The target is a bacterial YafQ family toxin from a type II toxin-antitoxin system.

Target sequence: MRRAKYTTRFSKDLKREGKSPNNKELELRLQPIIDLLCEDQELPPQLHDHALIGEFLGWRELHVKPDLLLIYKKVGEEWLELLRLGSHSEIFG

Starting nanobody binder, numbered sequentially along its chain: EVQLVESGGGLVQPGGSLRLSCAASGFSISNALSSWVRQAPGKGLEWIGRIYGDDLTNYNPSLKSLVTISRDNSKNTLYLQMNSLRAEDTATYYCAKRVYIRPLSDGGEAMDYWGQGTTVTVSS

Backbone model:
Amino acid sequence: MRRAKYTTRFSKDLKREGKSPNNKELELRLQPIIDLLCEDQELPPQLHDHALIGEFLGWRELHVKPDLLLIYKKVGEEWLELLRLGSHSEIFG
Amino acid sequence: EVQLVESGGGLVQPGGSLRLSCAASGFSISNALSSWVRQAPGKGLEWIGRIYGDDLTNYNPSLKSLVTISRDNSKNTLYLQMNSLRAEDTATYYCAKRVYIRPLSDGGEAMDYWGQGTTVTVSS
């Protein structure tokens, strides 16, 4: 089982996204997903989990909601690094 | 004061169907990752499946065609529908819930709760 590492950028993203009225109870939505990732368990296909390419090689993206992305990476067997949380435009724009 | 109570077990004939319930009290089911597990007599625990988010589910592949997990947040209750029951499905069935008691912004923390179980007997 991996341990989650909350990067400084992710923590700022989480605080920003948690203030949106569209993201009520955001942490309750995130906590089960993070648990599944730490346990290396299968994710529902509706999260659209996939690897990123190019300059983001080694990073993965999933959709907490259609336009709310979680960017993360798994480091060895011990860590899950949470990198970004936000819309496509917030993260890539 | 946190409790999980399974119900709906009993005697059923082979080929029959049964719906089990897991009523939660002392916390909101929306603050939980919920699972069903069973234990046949003299056997170990067997994971059936889990539900999280807005009805997203994962099932044990060997049971996937026979079971359905659902949730009613207004009744704070988790359900397990079982179909085409066989003698080997005789077991005590448990629900389990992970409750998040500290938010991620405060480091995150969870507790796991288990019910006492309800017994299903499949026999002619």

All structures and binding outcomes here were predicted by computation, and none was measured.

## Variant 1: Asn31 and Ser105

When binder asparagine 31 and serine 105 were both changed to tyrosine, binding was predicted to weaken. Asn31 in CDR1 had rested against target Leu28, and Ser105 in CDR3 had hydrogen-bonded to target Glu27. The variant could not be placed reliably, so its contacts offered no explanation. The starting design remained the running best.

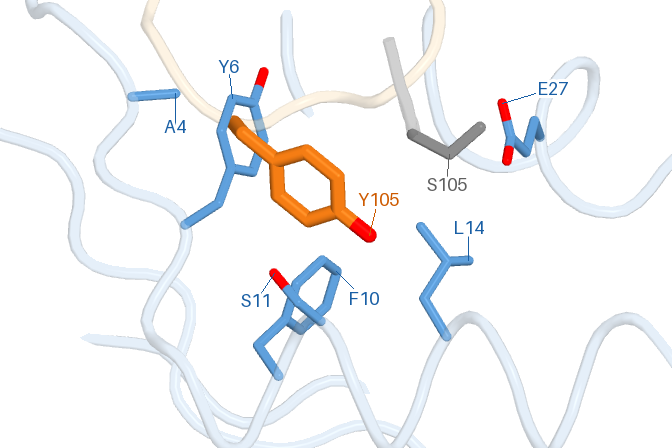
Serine 105 to tyrosine, overlaid on the earlier pose, with the old side chain gray, the new one orange and target residues including Tyr6, Leu14 and Glu27 blue. Throughout, dashed lines are the polar contacts of just the one model drawn; a bond that most other predictions lack is treated as absent in the text.

## Variant 2: Arg50

The arginine 50 to tyrosine variant was predicted to engage the target far more strongly than the running best did. In CDR2, Arg50 had touched target Leu36 and formed a salt bridge with Glu39. Tyrosine gave up the bridge, kept Leu36, reached Pro44 and hydrogen-bonded to the backbone of target Glu42. Binder Leu33 also gained contact with target Leu36, and binder Asn58 bonded to the backbone of target Leu43. A better hold on this target loop's backbone plausibly explained the gain, and the edit was carried forward.

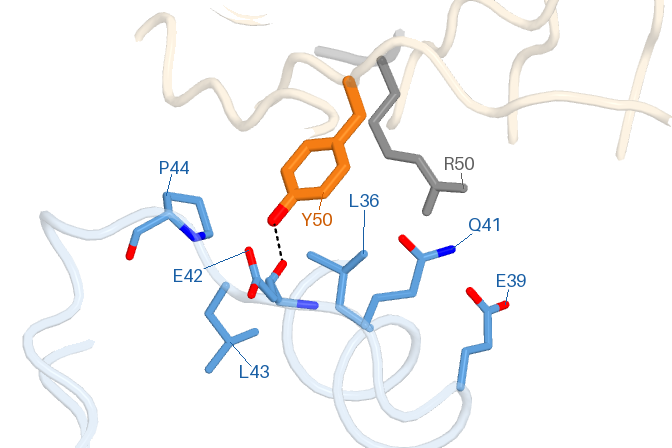
Arginine 50 to tyrosine, with target Leu36, Glu39, Glu42 and Pro44.

## Variant 3: Tyr100 and Arg102

Changing tyrosine 100 to arginine and arginine 102 to tryptophan within CDR3 strongly disfavored predicted binding. Tyr100 had lain across target helix residues Gln31, Pro32 and Asp35, hydrogen-bonding to Asp35, while Arg102 had bonded to Gln31 through its own backbone. No dependable pose emerged to separate the effects, and both edits were dropped.

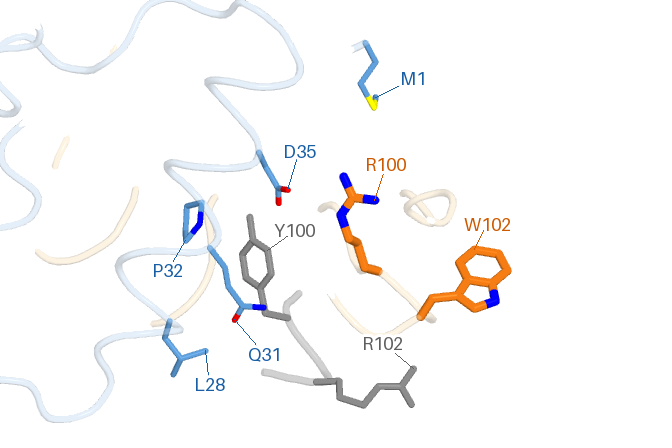
Tyrosine 100 to arginine and arginine 102 to tryptophan, overlaid on the earlier pose near target Gln31, Pro32 and Asp35.

## Variant 4: Tyr52 and Leu104

There was reason to expect that editing binder tyrosine 52 and leucine 104, both to isoleucine, made binding stronger. Ile52 kept target Pro32 and Pro44 but lost Ile33. Ile104 retained target Tyr6, Gln31 and its backbone bond to Glu27, while exchanging Leu30 and Ile34 for Leu14. Isoleucine branches close to the backbone and may have fitted these nonpolar surfaces better, though neither edit could be credited alone. This became the running best.

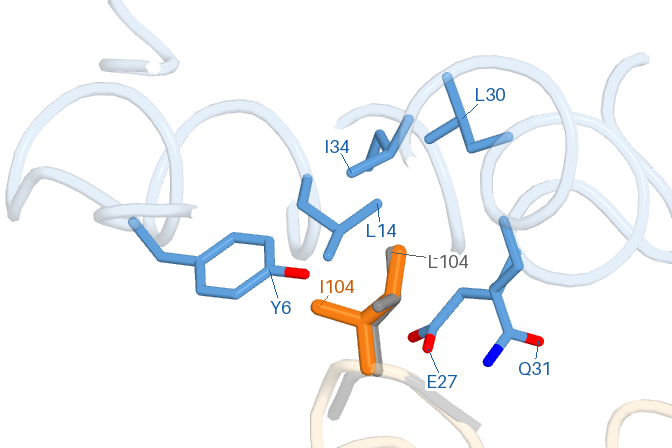
Leucine 104 to isoleucine, among target Tyr6, Leu14, Leu30 and Ile34.

## Variant 5: Ile52, Tyr100 and Arg102

When binder isoleucine 52 was changed to glutamate, tyrosine 100 to tryptophan and arginine 102 to glycine, binding was expected to weaken greatly. These positions had contacted target Gln31, Pro32, Asp35 and Pro44, but their new placement was uncertain. Charge beside the prolines, a bulkier ring or a looser loop could each have hurt. None of the edits was kept.

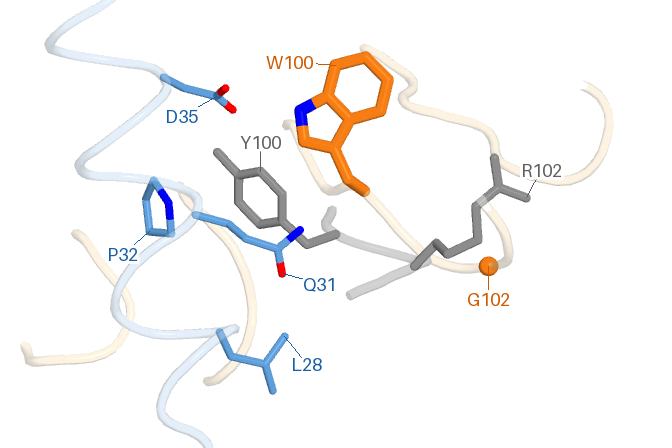
Tyrosine 100 to tryptophan and arginine 102 to glycine, overlaid on the earlier pose near target Gln31, Pro32 and Asp35.

## Variant 6: Tyr100 and Ile104

The variant changing tyrosine 100 to leucine and isoleucine 104 to threonine was modelled as binding far less strongly than the running best, and was discarded. Its pose was unresolved, leaving only chemical inference: leucine could not reproduce the hydrogen bond to target Asp35, and threonine offered less nonpolar surface to target Tyr6 and Leu14.

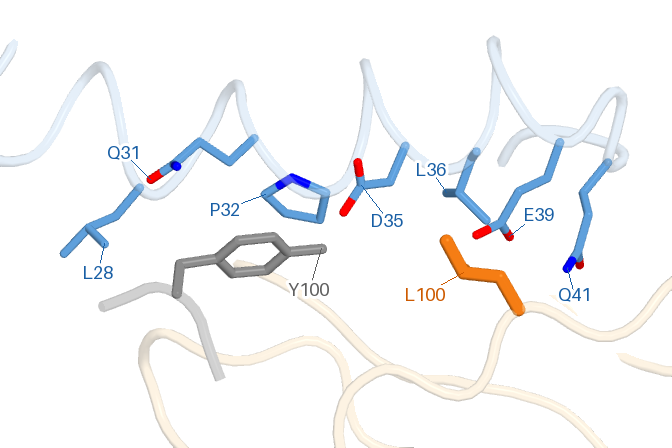
Tyrosine 100 to leucine, overlaid on the earlier pose near target Gln31, Pro32 and Asp35.

## Variant 7: Tyr50

Returning tyrosine 50 to arginine within CDR2 had a roughly neutral influence on predicted binding. Arginine lost target Pro44 but kept Leu36 and, unlike in the starting design, bonded to the Glu42 backbone. That bond may have mattered more than the ring. Nearby, binder Asp55 replaced Asp54 as the salt-bridge partner of target Arg29. The running best kept Tyr50.

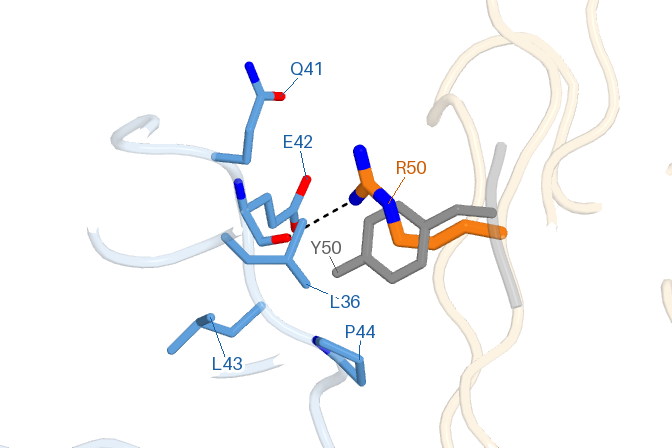
Tyrosine 50 to arginine, with target Leu36, Glu42 and Pro44.

## Variant 8: Asn31 and Tyr100

There was reason to expect that changing binder asparagine 31 and tyrosine 100, both to leucine, made binding weaker. Position 31 shifted from target Leu28 to Glu25 and Arg29. Leu100 reached only target Gln31, losing Pro32 and Asp35, and binder Arg102 lost its backbone bond to Gln31. Thinner coverage of the helix was a likely cost, though the edits were not separated. Neither was retained.

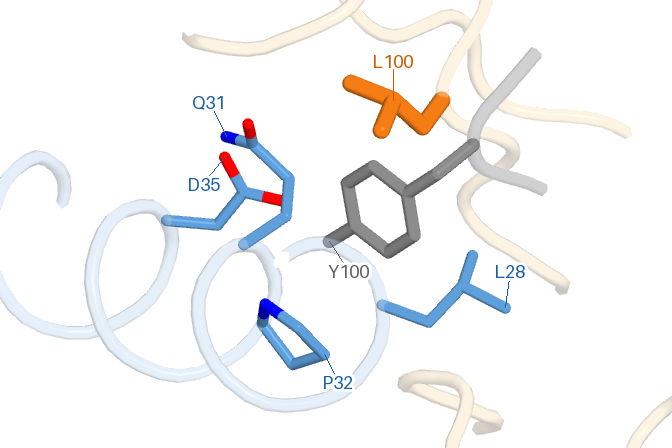
Tyrosine 100 to leucine, with target Leu28, Gln31, Pro32 and Asp35.

## Variant 9: Tyr100

When binder tyrosine 100 alone was changed to arginine, predicted binding weakened sharply. Arg100 formed a salt bridge with target Asp35, but the ring's packing along Gln31, Pro32 and Asp35 vanished, as did binder Arg98's bridge to Asp35. A complementary charge apparently could not replace a flat ring on this helix, especially where the acid already had a partner. Tyr100 stayed.

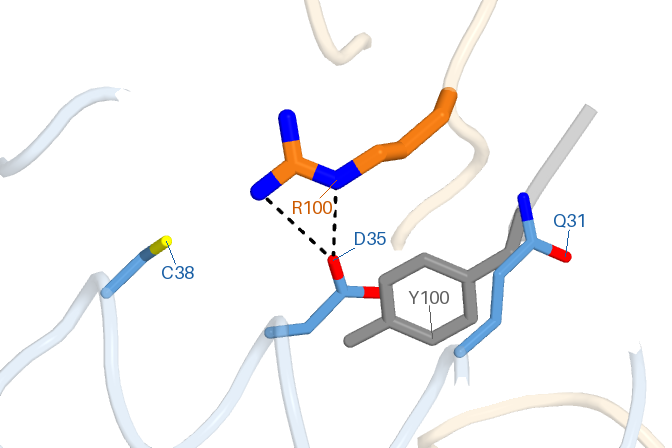
Tyrosine 100 to arginine near target Gln31, Asp35 and Cys38, with the old binder overlaid on the new pose.

## Variant 10: Asp54 and Arg98

The variant changing aspartate 54 to isoleucine and arginine 98 to threonine was predicted to bind much less strongly than the running best. Asp54 had paired with target Arg29, and Arg98 with target Asp35 and Glu39. No trustworthy pose resulted, but uncharged replacements could not preserve those salt bridges, a plausible cause. Both edits were dropped.

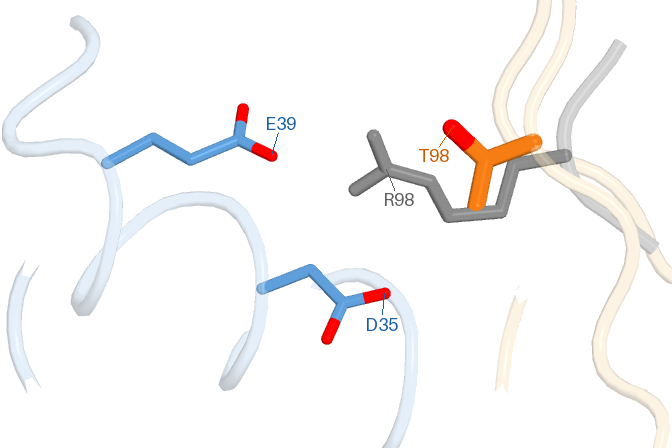
Arginine 98 to threonine, with target Asp35 and Glu39.

## Variant 11: Tyr50, Met111 and Asp112

Changing binder tyrosine 50 to arginine, methionine 111 to glutamate and aspartate 112 to glutamate favored predicted binding. Arg50 again held target Leu36 and the Glu42 backbone without Pro44, while binder Asp55 engaged target Arg29 and Gln46. Because the arginine edit alone had been neutral, the gain probably involved one or both CDR3 glutamates. Neither position touched the target steadily before or after, so contacts did not explain it. All three edits entered the running best.

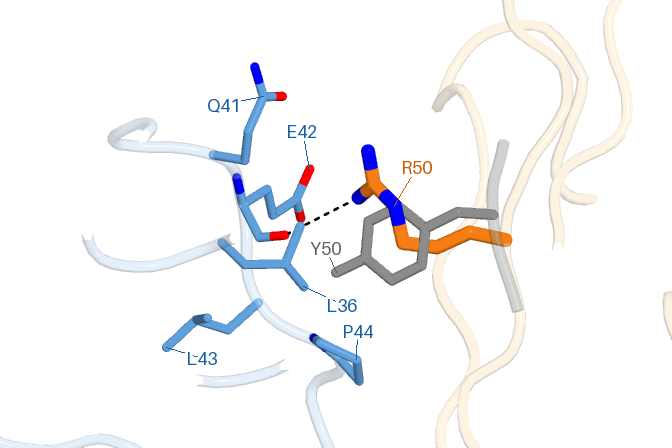
Tyrosine 50 to arginine, beside target Leu36 and the loop from Gln41 to Pro44.

## Variant 12: Arg98 and Tyr100

There was reason to expect that editing binder arginine 98 to tyrosine and tyrosine 100 to isoleucine made binding far weaker. Tyr98 only grazed target Gln31 and Asp35, where arginine had bridged Asp35 and Glu39. Ile100 met target Leu28 and Gln31 but lost Pro32 and Asp35. Depriving the helix's acids of their polar partners probably contributed, and the variant was set aside.

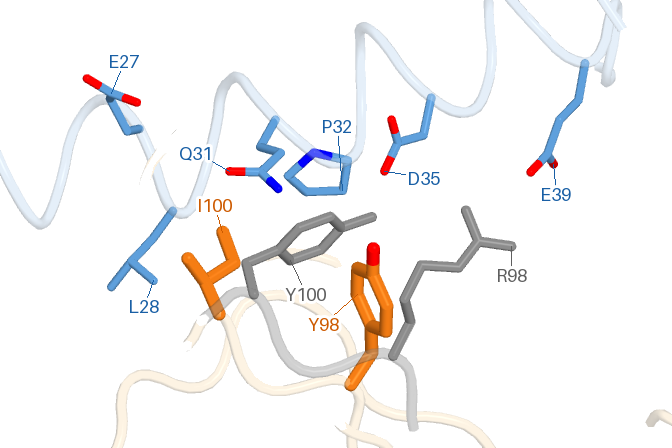
Arginine 98 to tyrosine and tyrosine 100 to isoleucine, with target Leu28, Gln31, Asp35 and Glu39.

## Variant 13: Asn58

When asparagine 58 in CDR2 was changed to tyrosine, binding was expected to stay about the same. The tyrosine preserved the bond to the target's Glu42 backbone and spread its packing from Pro44 across Glu42 to Pro45. However, binder Asp55 and Thr57 lost their hydrogen bonds to target Gln46, perhaps cancelling the benefit. Asn58 was retained.

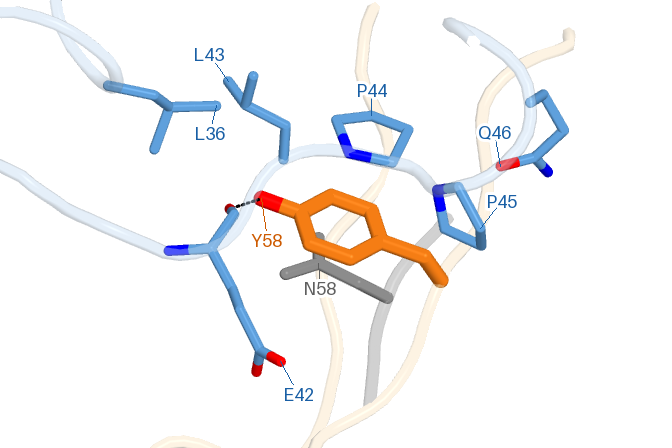
Asparagine 58 to tyrosine, along target Glu42 to Gln46.

## Variant 14: Arg50, Asn58 and Pro103

The variant changing arginine 50 to tyrosine, asparagine 58 to valine and proline 103 to tyrosine was computed to bind less strongly than the running best. Tyr50 added target Pro44, and Tyr103 leaned on target Glu27, which proline had only brushed. Yet Val58 lost the bond to the target's Glu42 backbone, and binder Thr57 lost its bond to target Gln46. Those polar losses may have outweighed the added packing. The edits were not kept.

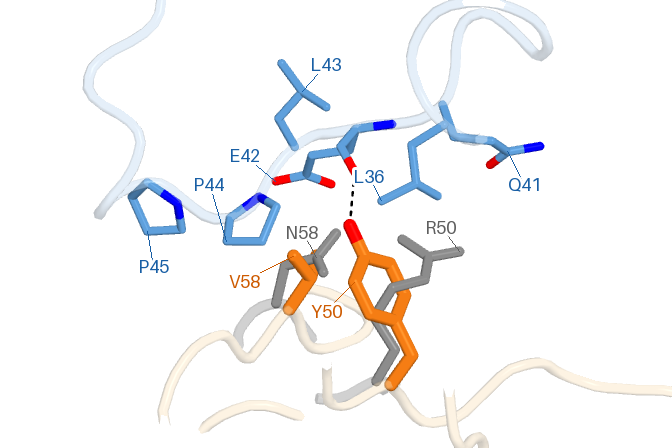
Arginine 50 to tyrosine and asparagine 58 to valine, with target Leu36, Glu42 and Pro44.

## Variant 15: Asn31 and Tyr100

Changing binder asparagine 31 to methionine and tyrosine 100 to phenylalanine disfavored predicted binding. Met31 still met target Leu28, and Phe100 still covered target Gln31, Pro32 and Asp35, but without a hydroxyl it could not hydrogen-bond to Asp35. This suggested that the hydroxyl mattered, although methionine could have shared the blame. Neither edit went forward.

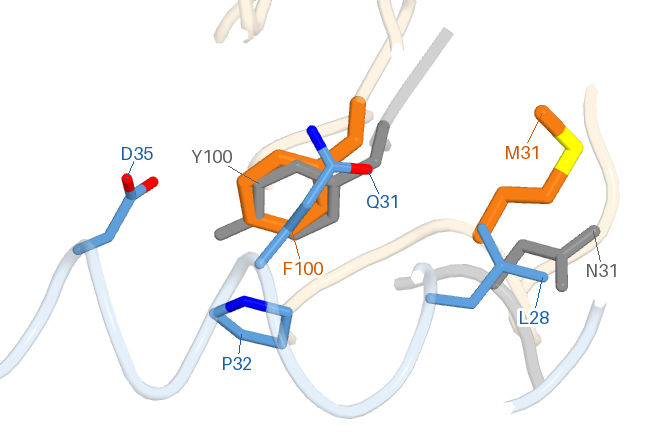
Asparagine 31 to methionine and tyrosine 100 to phenylalanine, with target Leu28, Gln31, Pro32 and Asp35.

## Variant 16: Pro103, Ile104 and Glu112

There was reason to expect that editing binder proline 103 to leucine, isoleucine 104 to leucine and glutamate 112 to aspartate made binding neither stronger nor weaker. Leu103 settled against target Glu27. Leu104 lost packing with target Tyr6 and Glu27 but kept Leu14, Leu30, Gln31 and its backbone bond. Position 112 still made no steady contact. These modest exchanges may have balanced out, and the running best stood.

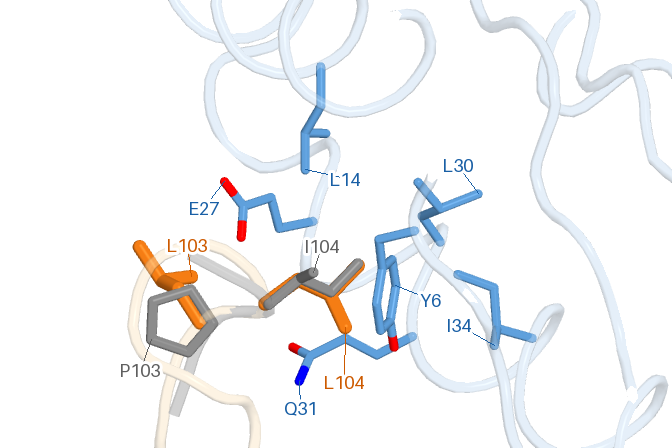
Proline 103 and isoleucine 104, each to leucine, with target Tyr6, Leu14, Glu27 and Leu30.

## Variant 17: Arg50, Arg98 and Ser105

When binder arginine 50 was changed to lysine, arginine 98 to leucine and serine 105 to asparagine, binding was predicted to weaken greatly. Lys50 traded target Leu36 and Glu42 for a hydrogen bond to Gln41. Leu98 had no steady contact, abandoning target Asp35 and Glu39. Position 105, previously skimming target Glu27, bonded to target Ser11, apparently too little compensation. The edits were discarded.

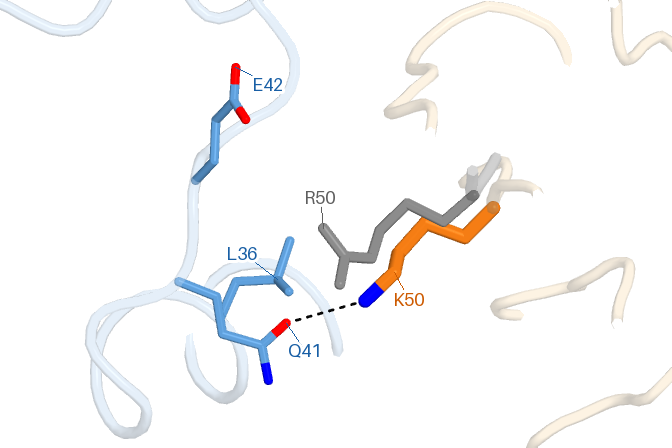
Arginine 50 to lysine, with target Leu36, Gln41 and Glu42.

## The resulting design

Variant 11 was the best overall, with far better predicted binding than the start, although its modelled interface was only moderately confident. It carried tyrosine 52 and leucine 104 to isoleucine, and methionine 111 and aspartate 112 to glutamate. Position 50 had returned to arginine.

Final sequence: EVQLVESGGGLVQPGGSLRLSCAASGFSISNALSSWVRQAPGKGLEWIGRIIGDDLTNYNPSLKSLVTISRDNSKNTLYLQMNSLRAEDTATYYCAKRVYIRPISDGGEAEEYWGQGTTVTVSS

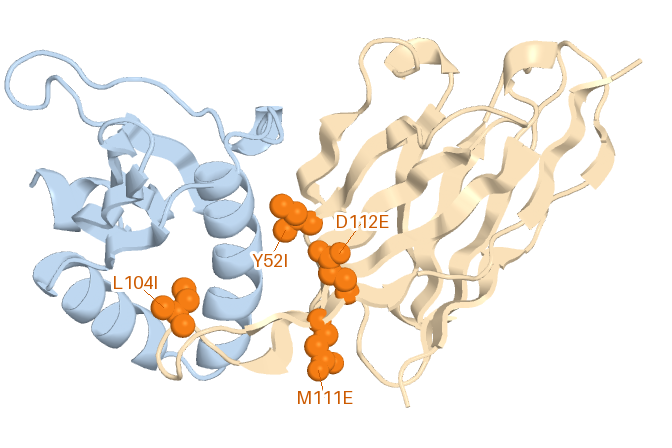
The final complex, with the target pale blue, the binder pale orange and side chains differing from the start as orange spheres.

Along the target's helix, the predictions favored tyrosine at binder position 100, with its ring over Gln31 and Pro32 and its hydroxyl at Asp35. They also favored arginine at 98, facing target Asp35 and Glu39, and a branched nonpolar residue at 104, near target Tyr6, Leu14 and Leu30.

Toward the adjoining target loop, they favored a residue at binder position 50 that touched Leu36 and bonded to the Glu42 backbone, as tyrosine did and arginine could in later designs. Position 58 accepted asparagine or tyrosine, both bonding to that backbone. Binder Ile52 covered target Pro32, and a CDR2 aspartate paired with target Arg29. Any help from the glutamates at 111 and 112 seemed indirect.

The predictions argued against removing Arg98's charge, trading hydrogen bonds for bulk, or replacing Tyr100. Every variant lacking Tyr100 or Arg98 fared worse, although among those only tyrosine 100 to arginine was tested alone.